# Shaping an antibody against elongation factor 1-beta

The target is elongation factor 1-beta from a Candidatus Aenigmatarchaeota archaeon: MGDVAVSLKIMPESPDTDLEKIKEDISKKIEIKDSKIEPLAFGLKALKILIIIPDEGMKNIENEIRSIDGISEVEIESSTVV

The starting antibody Fv, numbered sequentially along each chain, is: VH: EVKLQESGAELVKPGASVKLSCKASGYTFTDYYYDWVKQRPGQGLEWIGNIDPEDGETNYNEKFKNKATLTVDTSSSTAYMQLSSLTSDDSAVYYCARHPKSNSPKPKDFTGFWGQGTSVTVSS VL: DIVMTQSQKFMSTSVGDRVSITCKASQNVYPVVSWYQQKPGKSPKPLIYWAKKRDTGVPDRFTGSRSGTDFTLTISNVQSEDLADYFCEQLLSYPVTFGAGTKLELK

Computed backbone of the complex, before any changes:
């Protein structure tokens, strides 16, 4: 199996959480191939990122991202073999 | 002191329109969204919509899109809701509330704050 | 629209009890849920935001929690002033939606 392109949706722990700080902390663990801020109601925002990882590494990286301060939830939105 | 003062009770005839007001004081008016919520007797809460006073952008519940019109007057720190073509189903208490913007940096005023409500009675 | 379901319309309790009021979202709303208290003739008073954070001045006997799409407001050591209606609200996406409410009554 080859590498997998994974889209993750990251919800902050609080409406006051700095999503740019979270993005920076994630980038210390893995290269972010693309990112965007998704607007929600009342100016709330989620962080969406695209990463490329070996198929067998997906569970480990998800757990490492969940451990970052300020993250409430990490959701895999899609994964595609590349 | 943070206040949201809603206009007084309205007794109106079917087919008429009414304009409710919600005057804010004690804080920076443009730092919040202003929401309107309907509550009929013995029933739950229905969100009508909100308005961002900074740019006038509105979000409406589709159910109320042809019933309610939200506006603001920043010079008087007042939010307004006009209800048109009134029927008996429009008889309710209407609340205004402010909700903080998620990216607003200032602390204590981030919690939701509701006005006292305005009773509207539509009678034939 | 996201439906917020409070399956219990009424709950009977006694002063000093522990009660839990539940609310289920029809889809993932992450932690973007608030809880309100409403007494007759009064406007709703915020208790909990972001699923578990207490609003300023709310007693610590009020606790919010989340498991997936299930949200719970727990009142420990119920006081007579806690007898009221309680609503959940999701603020993730427009339109904002509320639970139908749960009325806490004395036995």
């Amino acid at each position: 199996m080859g590498d997998v392109a994974v889209s993750l949706k990251i919800m902050p722990e609080s409406p006051d959480t700095d999503l740019e700080k979270i993005k920076e902390d994630i980038s210390k663990k893995i290269e972010i191939k693309d990112s965007k801020i998704e607007p929600l109601a009342f100016g709330l925002k989620a962080l969406k990122i695209l990463i490329i990882i070996p198929d067998e590494g997906m569970k480990n990286i998800e757990n490492e991202i969940r451990s970052i301060d300020g993250i409430s939830e990490v959701e895999i939105e899609s994964s595609t073999v590349v | 002191e943070v206040k949201l003062q809603e206009s007084g009770a309205e007794l109106v005839k079917p087919g008429a329109s009414v304009k409710l007001s919600c005057k804010a004081s004690g804080y920076t008016f443009t730092d919040y969204y202003y929401d309107w919520v309907k509550q009929r007797p013995g029933q739950g809460l229905e969100w009508i919509g909100n308005i961002d006073p900074e740019d006038g952008e509105t979000n409406y519940n589709e159910k109320f899109k042809n019933k309610a019109t939200l506006t603001v007057d920043t010079s008087s720190s007042t939010a307004y809701m006009q209800l048109s073509s009134l029927t008996s189903d429009d008889s309710a208490v209407y609340y205004c509330a402010r909700h903080p913007k998620s990216n607003s940096p200032k602390p204590k005023d981030f919690t939701g704050f509701w006005g006292q409500g305005t009773s509207v009675t539509v009678s034939s | 629209d996201i439906v917020m379901t409070q399956s219990q319309k009424f709950m009977s309790t006694s002063v000093g009890d522990r009660v839990s009021i539940t609310c289920k979202a029809s889809q993932n709303v992450y932690p973007v849920v608030s809880w309100y208290q409403q007494k007759p003739g009064k406007s709703p008073k915020p208790l909990i935001y972001w699923a578990k954070k207490r609003d300023t001045g709310v007693p610590d006997r009020f606790t919010g929690s989340r498991s997936g799409t299930d949200f719970t407001l727990t009142i420990s050591n119920v006081q007579s002033e806690d007898l009221a209606d309680y609503f959940c609200e999701q603020l993730l996406s427009y339109p904002v939606t509320f639970g139908a409410g749960t009325k806490l009554e004395l036995k």

All structures and outcomes here come from computation, and none has been measured by experiment.

## The CDR3 loops and their neighbors

Heavy-chain Asn103, in CDR-H3, just grazes target Lys45. What is Asn103Asp likely to do to predicted binding? Likely nothing. The aspartate stays at the fringe of the lysine, apparently too loosely engaged for opposite charges to help. The starting design remains the incumbent, the best so far.

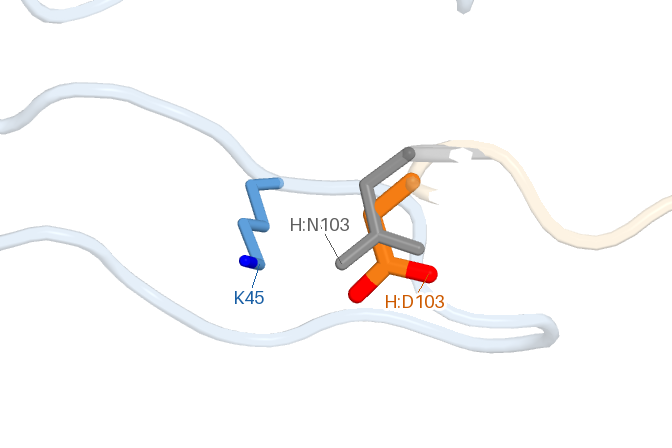
Heavy-chain Asn103Asp near target Lys45, with the old side chain gray, the new one orange and target residues blue. Each close-up shows one of several predicted models, with close polar atoms joined by dashes; the text goes by what most predictions agree on, which may be fewer bonds.

In CDR-L3, light-chain Leu91 rests on target Phe42, while Leu92 lies against Leu40 and shares a backbone hydrogen bond with Ala41. Is Leu91Phe + Leu92Trp worth synthesizing, judging by predicted affinity? No, it is predicted to bind worse. No reliable pose emerges. Two larger rings may crowd this spot, though either mutation could be responsible.

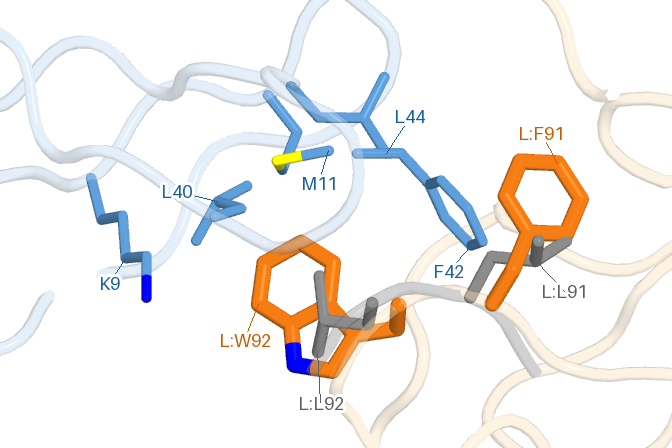
Light-chain Leu91Phe + Leu92Trp with target Lys9, Met11, Leu40, Phe42 and Leu44.

Light-chain Tyr30, in CDR-L1, covers target Lys9, Met11, Glu73 and Glu75, hydrogen-bonding to the last. Light-chain Tyr94 contacts Ala41 and Phe42 and bonds to the Phe42 backbone. Which way, if any, would Tyr30Gln + Tyr94Val move predicted binding? Downward. The complex can no longer be modelled with confidence, perhaps because two broad contacts are removed at once.

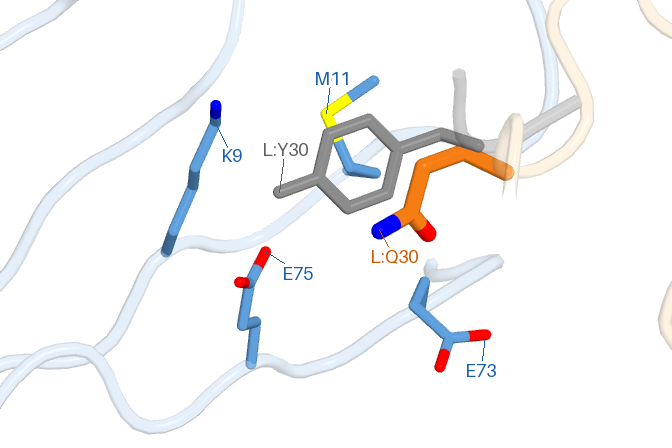
Light-chain Tyr30Gln with target Lys9, Met11, Glu73 and Glu75.

Suppose someone claims that light-chain Leu91Arg, replacing the leucine against target Phe42, beats the incumbent. Would you agree? You should disagree, since it is predicted to bind worse. The pose becomes uncertain, and here a single mutation is responsible. A long, charged side chain probably fits poorly into the largely nonpolar space around the phenyl ring.

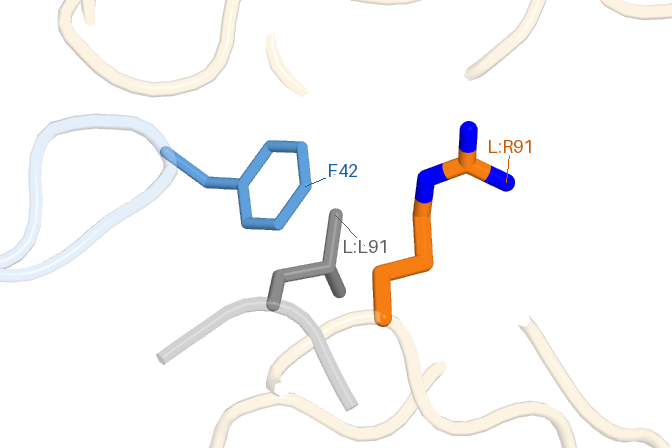
Light-chain Leu91Arg beside target Phe42.

Light-chain Ser93 only brushes target Ala41. What would you expect Ser93Phe to do to modelled binding? Likely nothing. The new ring settles against target Leu40, but this seems to be a peripheral contact that adds little. The serine stays.

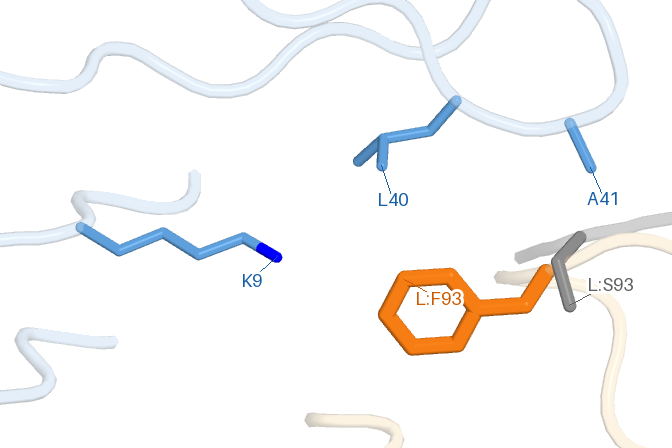
Light-chain Ser93Phe with target Lys9, Leu40 and Ala41.

## The target's Phe42 and Pro15 loops

Heavy-chain Tyr33, in CDR-H1, presses on target Phe42. Light-chain Trp50, in CDR-L2, spans Glu13, Ser14, Pro15 and Leu44 and hydrogen-bonds to the Glu13 backbone. Is heavy-chain Tyr33His + light-chain Trp50Asn worth making? No, its predicted binding is weaker. The model finds no convincing placement. Asparagine is unlikely to cover what tryptophan does, but the histidine may share the blame.

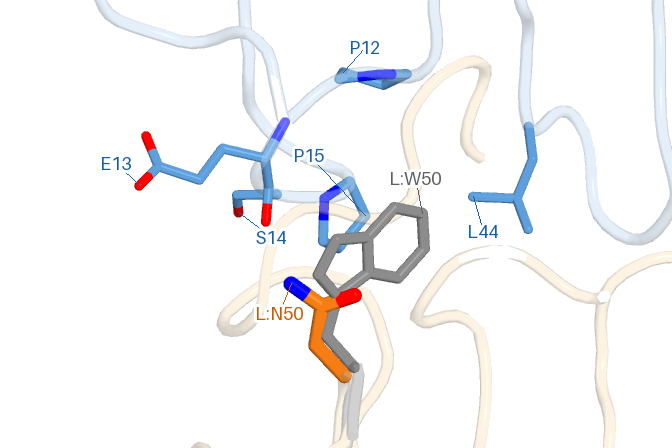
Light-chain Trp50Asn, laid onto the earlier design's pose, with target Pro12 through Pro15 and Leu44.

Heavy-chain Lys101 makes only glancing contact with target Phe42, the residue that Tyr33 leans on. In what direction would heavy-chain Tyr33Lys + Lys101His move predicted binding? It stays about level. Lys33 scarcely reaches Phe42, and His101 has no lasting contact. Heavy-chain Ser102 loses its backbone bond to Phe42, while heavy-chain Pro105 and Pro107 both meet target Pro15. CDR-H3 seems to shift, with gains offsetting losses, and the incumbent stands.

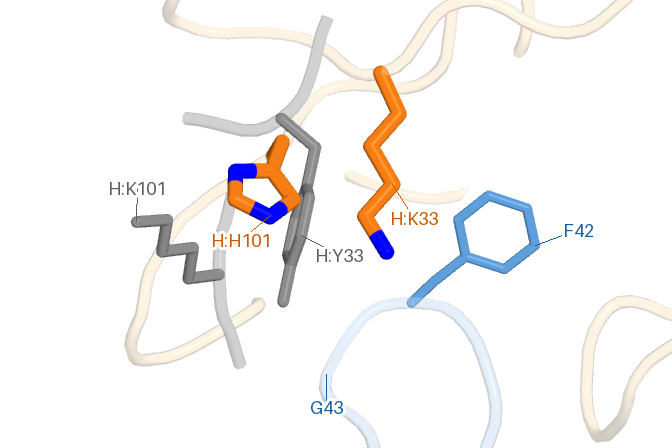
Heavy-chain Tyr33Lys + Lys101His with target Phe42 and Gly43.

Heavy-chain Ser102 touches target Gly43 and Leu44 and hydrogen-bonds to the backbones of Phe42 and Gly43. Would you accept the claim that Ser102Tyr makes a better predicted binder? You should, because it is predicted to bind better, and it becomes the incumbent.

The tyrosine gives up the Gly43 hydrogen bond but keeps the one to Phe42, and it packs against Pro15, Phe42, Gly43 and Leu44. Its ring probably fills space between the two target loops that serine leaves empty. Elsewhere, heavy-chain Asn103 now rests on target Lys45, and light-chain Asn28 bonds to target Glu73.

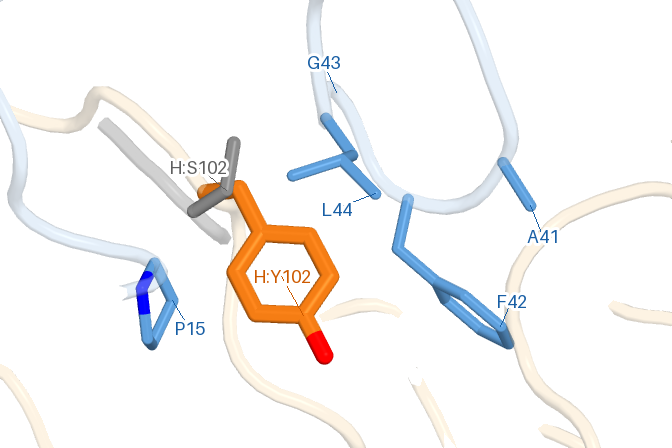
Heavy-chain Ser102Tyr with target Pro15 and Ala41 through Leu44.

Light-chain Leu91 and Tyr94 both flank target Phe42, and the tyrosine also touches Ala41 and bonds to the Phe42 backbone. What is Leu91Ser + Tyr94Phe likely to do to computed binding? Likely nothing, so neither is kept. Ser91 still meets Phe42, and Phe94 preserves the packing without the hydrogen bond. This suggests that the hydroxyl at 94 is dispensable and that position 91 accepts shrinking more readily than enlargement.

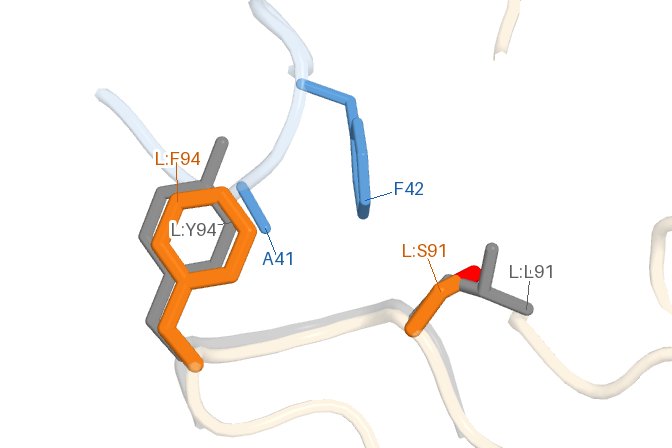
Light-chain Leu91Ser + Tyr94Phe with target Ala41 and Phe42.

Heavy-chain Tyr102 bridges target Pro15 and the Phe42 loop, while Asn103 bonds to the Gly43 backbone and touches Lys45. Does Tyr102Ile + Asn103Asp merit synthesis if you want higher predicted affinity? No, it is expected to bind worse.

Asp103 forms a salt bridge with Lys45 but drops the Gly43 hydrogen bond. Ile102 keeps Pro15, Leu44 and the backbone bond, yet no longer packs on Phe42 or Gly43. Since Asn103Asp alone changes little in the first round, the missing ring is the likelier cause, although that comparison uses a different background.

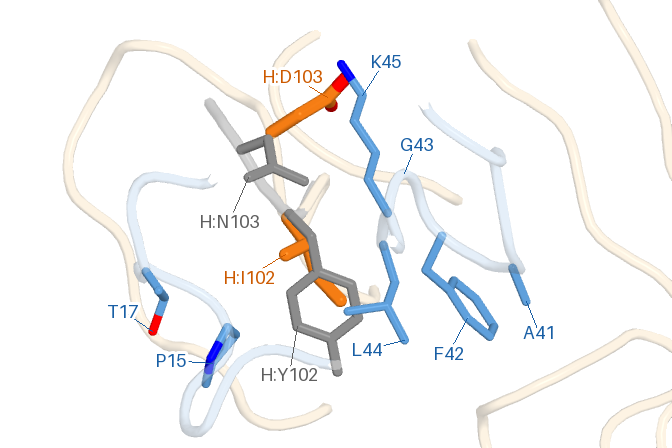
Heavy-chain Tyr102Ile + Asn103Asp with target Pro15, Thr17 and Ala41 through Lys45.

## The flanks of the interface

Heavy-chain Tyr33 still sits on target Phe42, and light-chain Tyr30 lies across Lys9, Met11 and Glu73 while bonding to Glu75. Where would heavy-chain Tyr33His + light-chain Tyr30Lys send predicted binding? Downward, with no dependable pose. A lysine might suit the two glutamates, but it would also approach Lys9. Tyr33His appears in an earlier losing pair too, so the cause remains open.

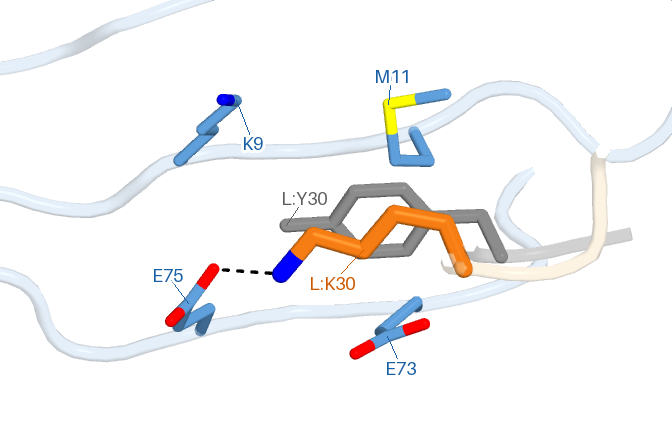
Light-chain Tyr30Lys with target Lys9, Met11, Glu73 and Glu75.

Further along CDR-H3, heavy-chain Lys108 touches target Asp16, and Phe110 touches both Pro15 and Asp16. Is it fair to claim that Lys108His + Phe110Leu improves on the incumbent? No, predicted binding is about equal, and the pair is set aside. His108 makes no steady contact and Leu110 keeps only Pro15, so these Asp16 contacts appear to contribute little.

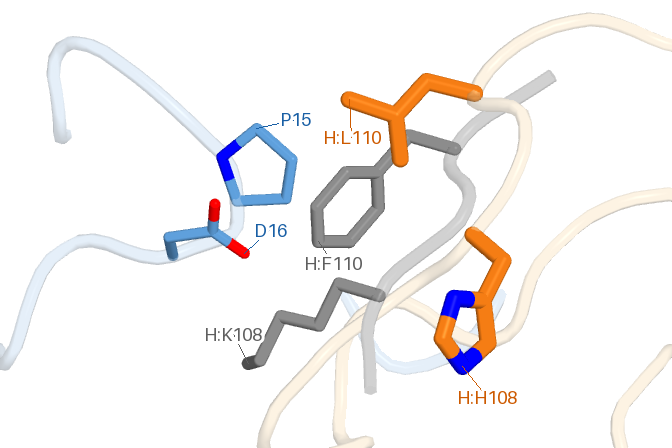
Heavy-chain Lys108His + Phe110Leu with target Pro15 and Asp16.

Heavy-chain Lys101 skims target Phe42, and Asn103 holds the Gly43 backbone beside Lys45. What is Lys101Trp + Asn103Leu likely to do to predicted binding? Likely diminish it. The variant has no trustworthy pose. Leucine's side chain cannot hydrogen-bond, and a bulky tryptophan could disturb the loop on the other side of Tyr102, but this round cannot separate the two effects.

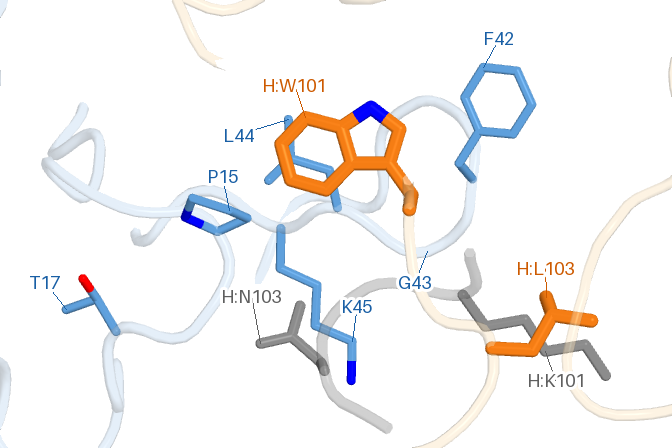
Heavy-chain Lys101Trp + Asn103Leu, laid onto the earlier design's pose, with target Pro15, Thr17 and Phe42 through Lys45.

Light-chain Tyr30 reaches target Lys9, Met11, Glu73 and Glu75, and Leu91 abuts Phe42. Is Tyr30Val + Leu91Val worth synthesizing if your goal is stronger predicted binding? Probably not, as the computed affinity looks unchanged. Val91 still touches Phe42, while Val30 retains only Met11. Nonpolar contact with that methionine may be enough, which would fit the poorer pairs containing glutamine or lysine at 30. The incumbent holds.

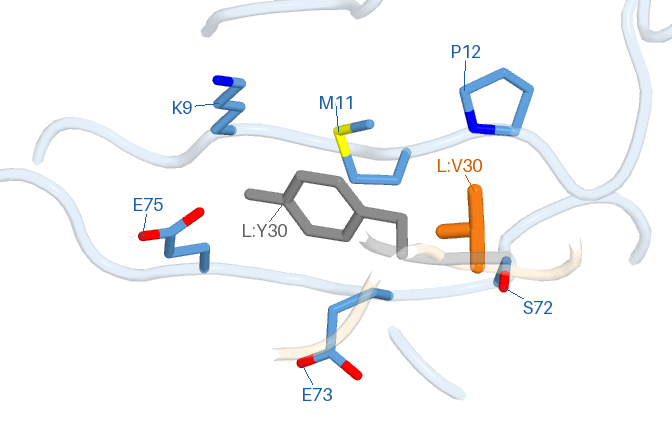
Light-chain Tyr30Val with target Lys9, Met11, Pro12, Ser72, Glu73 and Glu75.

Heavy-chain Gly112, in CDR-H3, has no steady target contact, and light-chain Pro31, in CDR-L1, hardly reaches target Ser72. Which way would heavy-chain Gly112Ser + light-chain Pro31Phe move predicted binding? Upward, and both mutations join the incumbent.

Phe31 packs against Ser72, and heavy-chain Asn103 shifts its packing from target Lys45 to Gly43. Ser112 stays off the target. The added ring surface is the more visible explanation, but replacing a proline and a glycine could also reshape the loops.

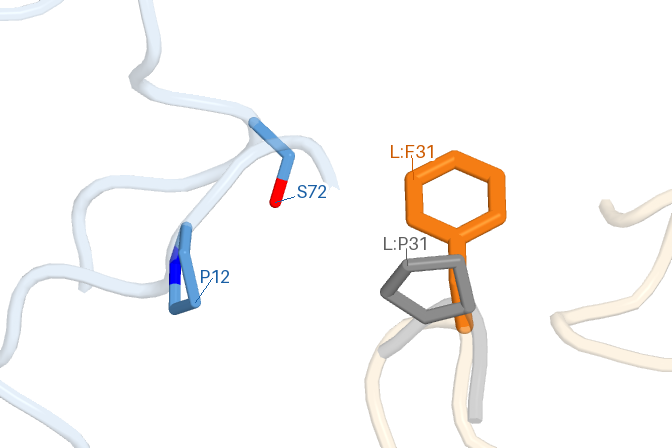
Light-chain Pro31Phe with target Pro12 and Ser72.

Heavy-chain Phe110 contacts target Pro15 and Asp16. Light-chain Trp50 covers Glu13 through Pro15 plus Leu44 and bonds to the Glu13 backbone. Would you agree that heavy-chain Phe110Ile + light-chain Trp50Tyr beats the incumbent? You should, since it is predicted to bind better, and both are carried forward.

Ile110 has no steady target contact. Tyr50 gives up Leu44 but still covers Glu13 through Pro15, now bonding to the Pro12 backbone. Heavy-chain Asn103 gains backbone partners in target Pro15 and Gly43. These hydrogen bonds may reflect a better-seated loop, though neither mutation can be credited alone.

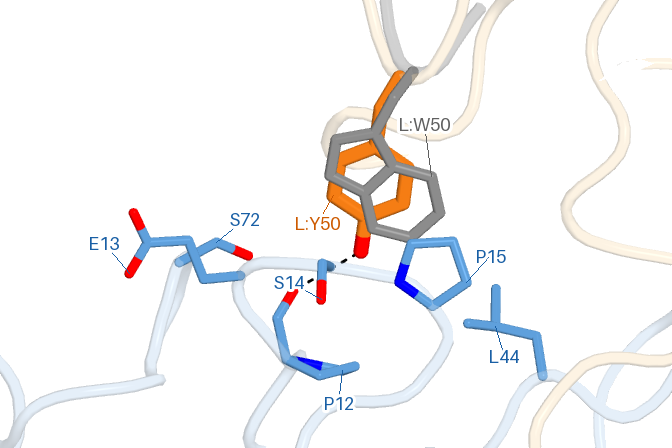
Light-chain Trp50Tyr with target Pro12 through Pro15, Leu44 and Ser72.

## The whole interface

The best design combines heavy-chain Ser102Tyr + Phe110Ile + Gly112Ser with light-chain Pro31Phe + Trp50Tyr. It is predicted to bind far better than the start, with a confidently modelled interface.

Its sequence is: VH: EVKLQESGAELVKPGASVKLSCKASGYTFTDYYYDWVKQRPGQGLEWIGNIDPEDGETNYNEKFKNKATLTVDTSSSTAYMQLSSLTSDDSAVYYCARHPKYNSPKPKDITSFWGQGTSVTVSS VL: DIVMTQSQKFMSTSVGDRVSITCKASQNVYFVVSWYQQKPGKSPKPLIYYAKKRDTGVPDRFTGSRSGTDFTLTISNVQSEDLADYFCEQLLSYPVTFGAGTKLELK

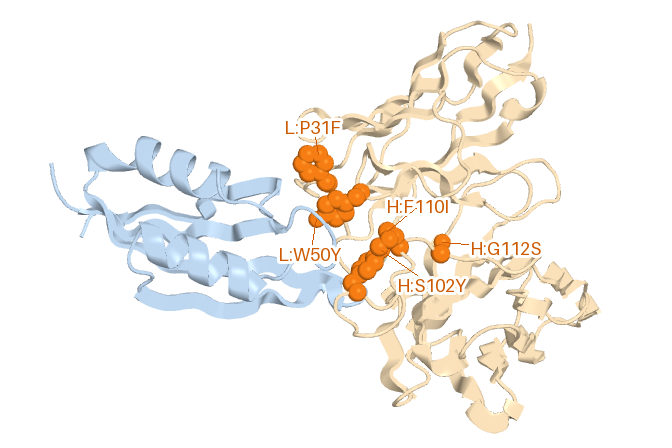
The final complex, with the target pale blue, the binder pale orange and side chains that differ from the start as orange spheres.

The predictions favor a binder that surrounds target Phe42, here with heavy-chain Tyr33, Asp35, His99 and Tyr102 and light-chain Leu91, Tyr94 and Val96. Backbone hydrogen bonds from heavy-chain 102 and light-chain 92 hold the same target loop. The clearest preference is for tyrosine at heavy-chain 102, reaching across to target Pro15. Light-chain 91 suits a small or medium uncharged side chain, and light-chain 94 seems to prefer a ring.

Around that center, they favor an aromatic at light-chain 50 over target Glu13 through Pro15, with tyrosine in the best design, and asparagine at heavy-chain 103 for backbone bonding. On the target's strands, the favored arrangement has light-chain 30 offering nonpolar surface to Met11, Phe31 against Ser72, and Asn28 and Arg66 meeting Glu73. Support for most of these choices comes from paired mutations or modelled contacts.

They disfavor arginine at light-chain 91, paired large rings at light-chain 91 and 92, and tryptophan at heavy-chain 101 combined with leucine at 103. Replacing two contact aromatics at once with nonaromatic side chains or histidine also fares poorly. An extra ring on target Leu40 or a charge aimed at Lys45 brings no predicted gain.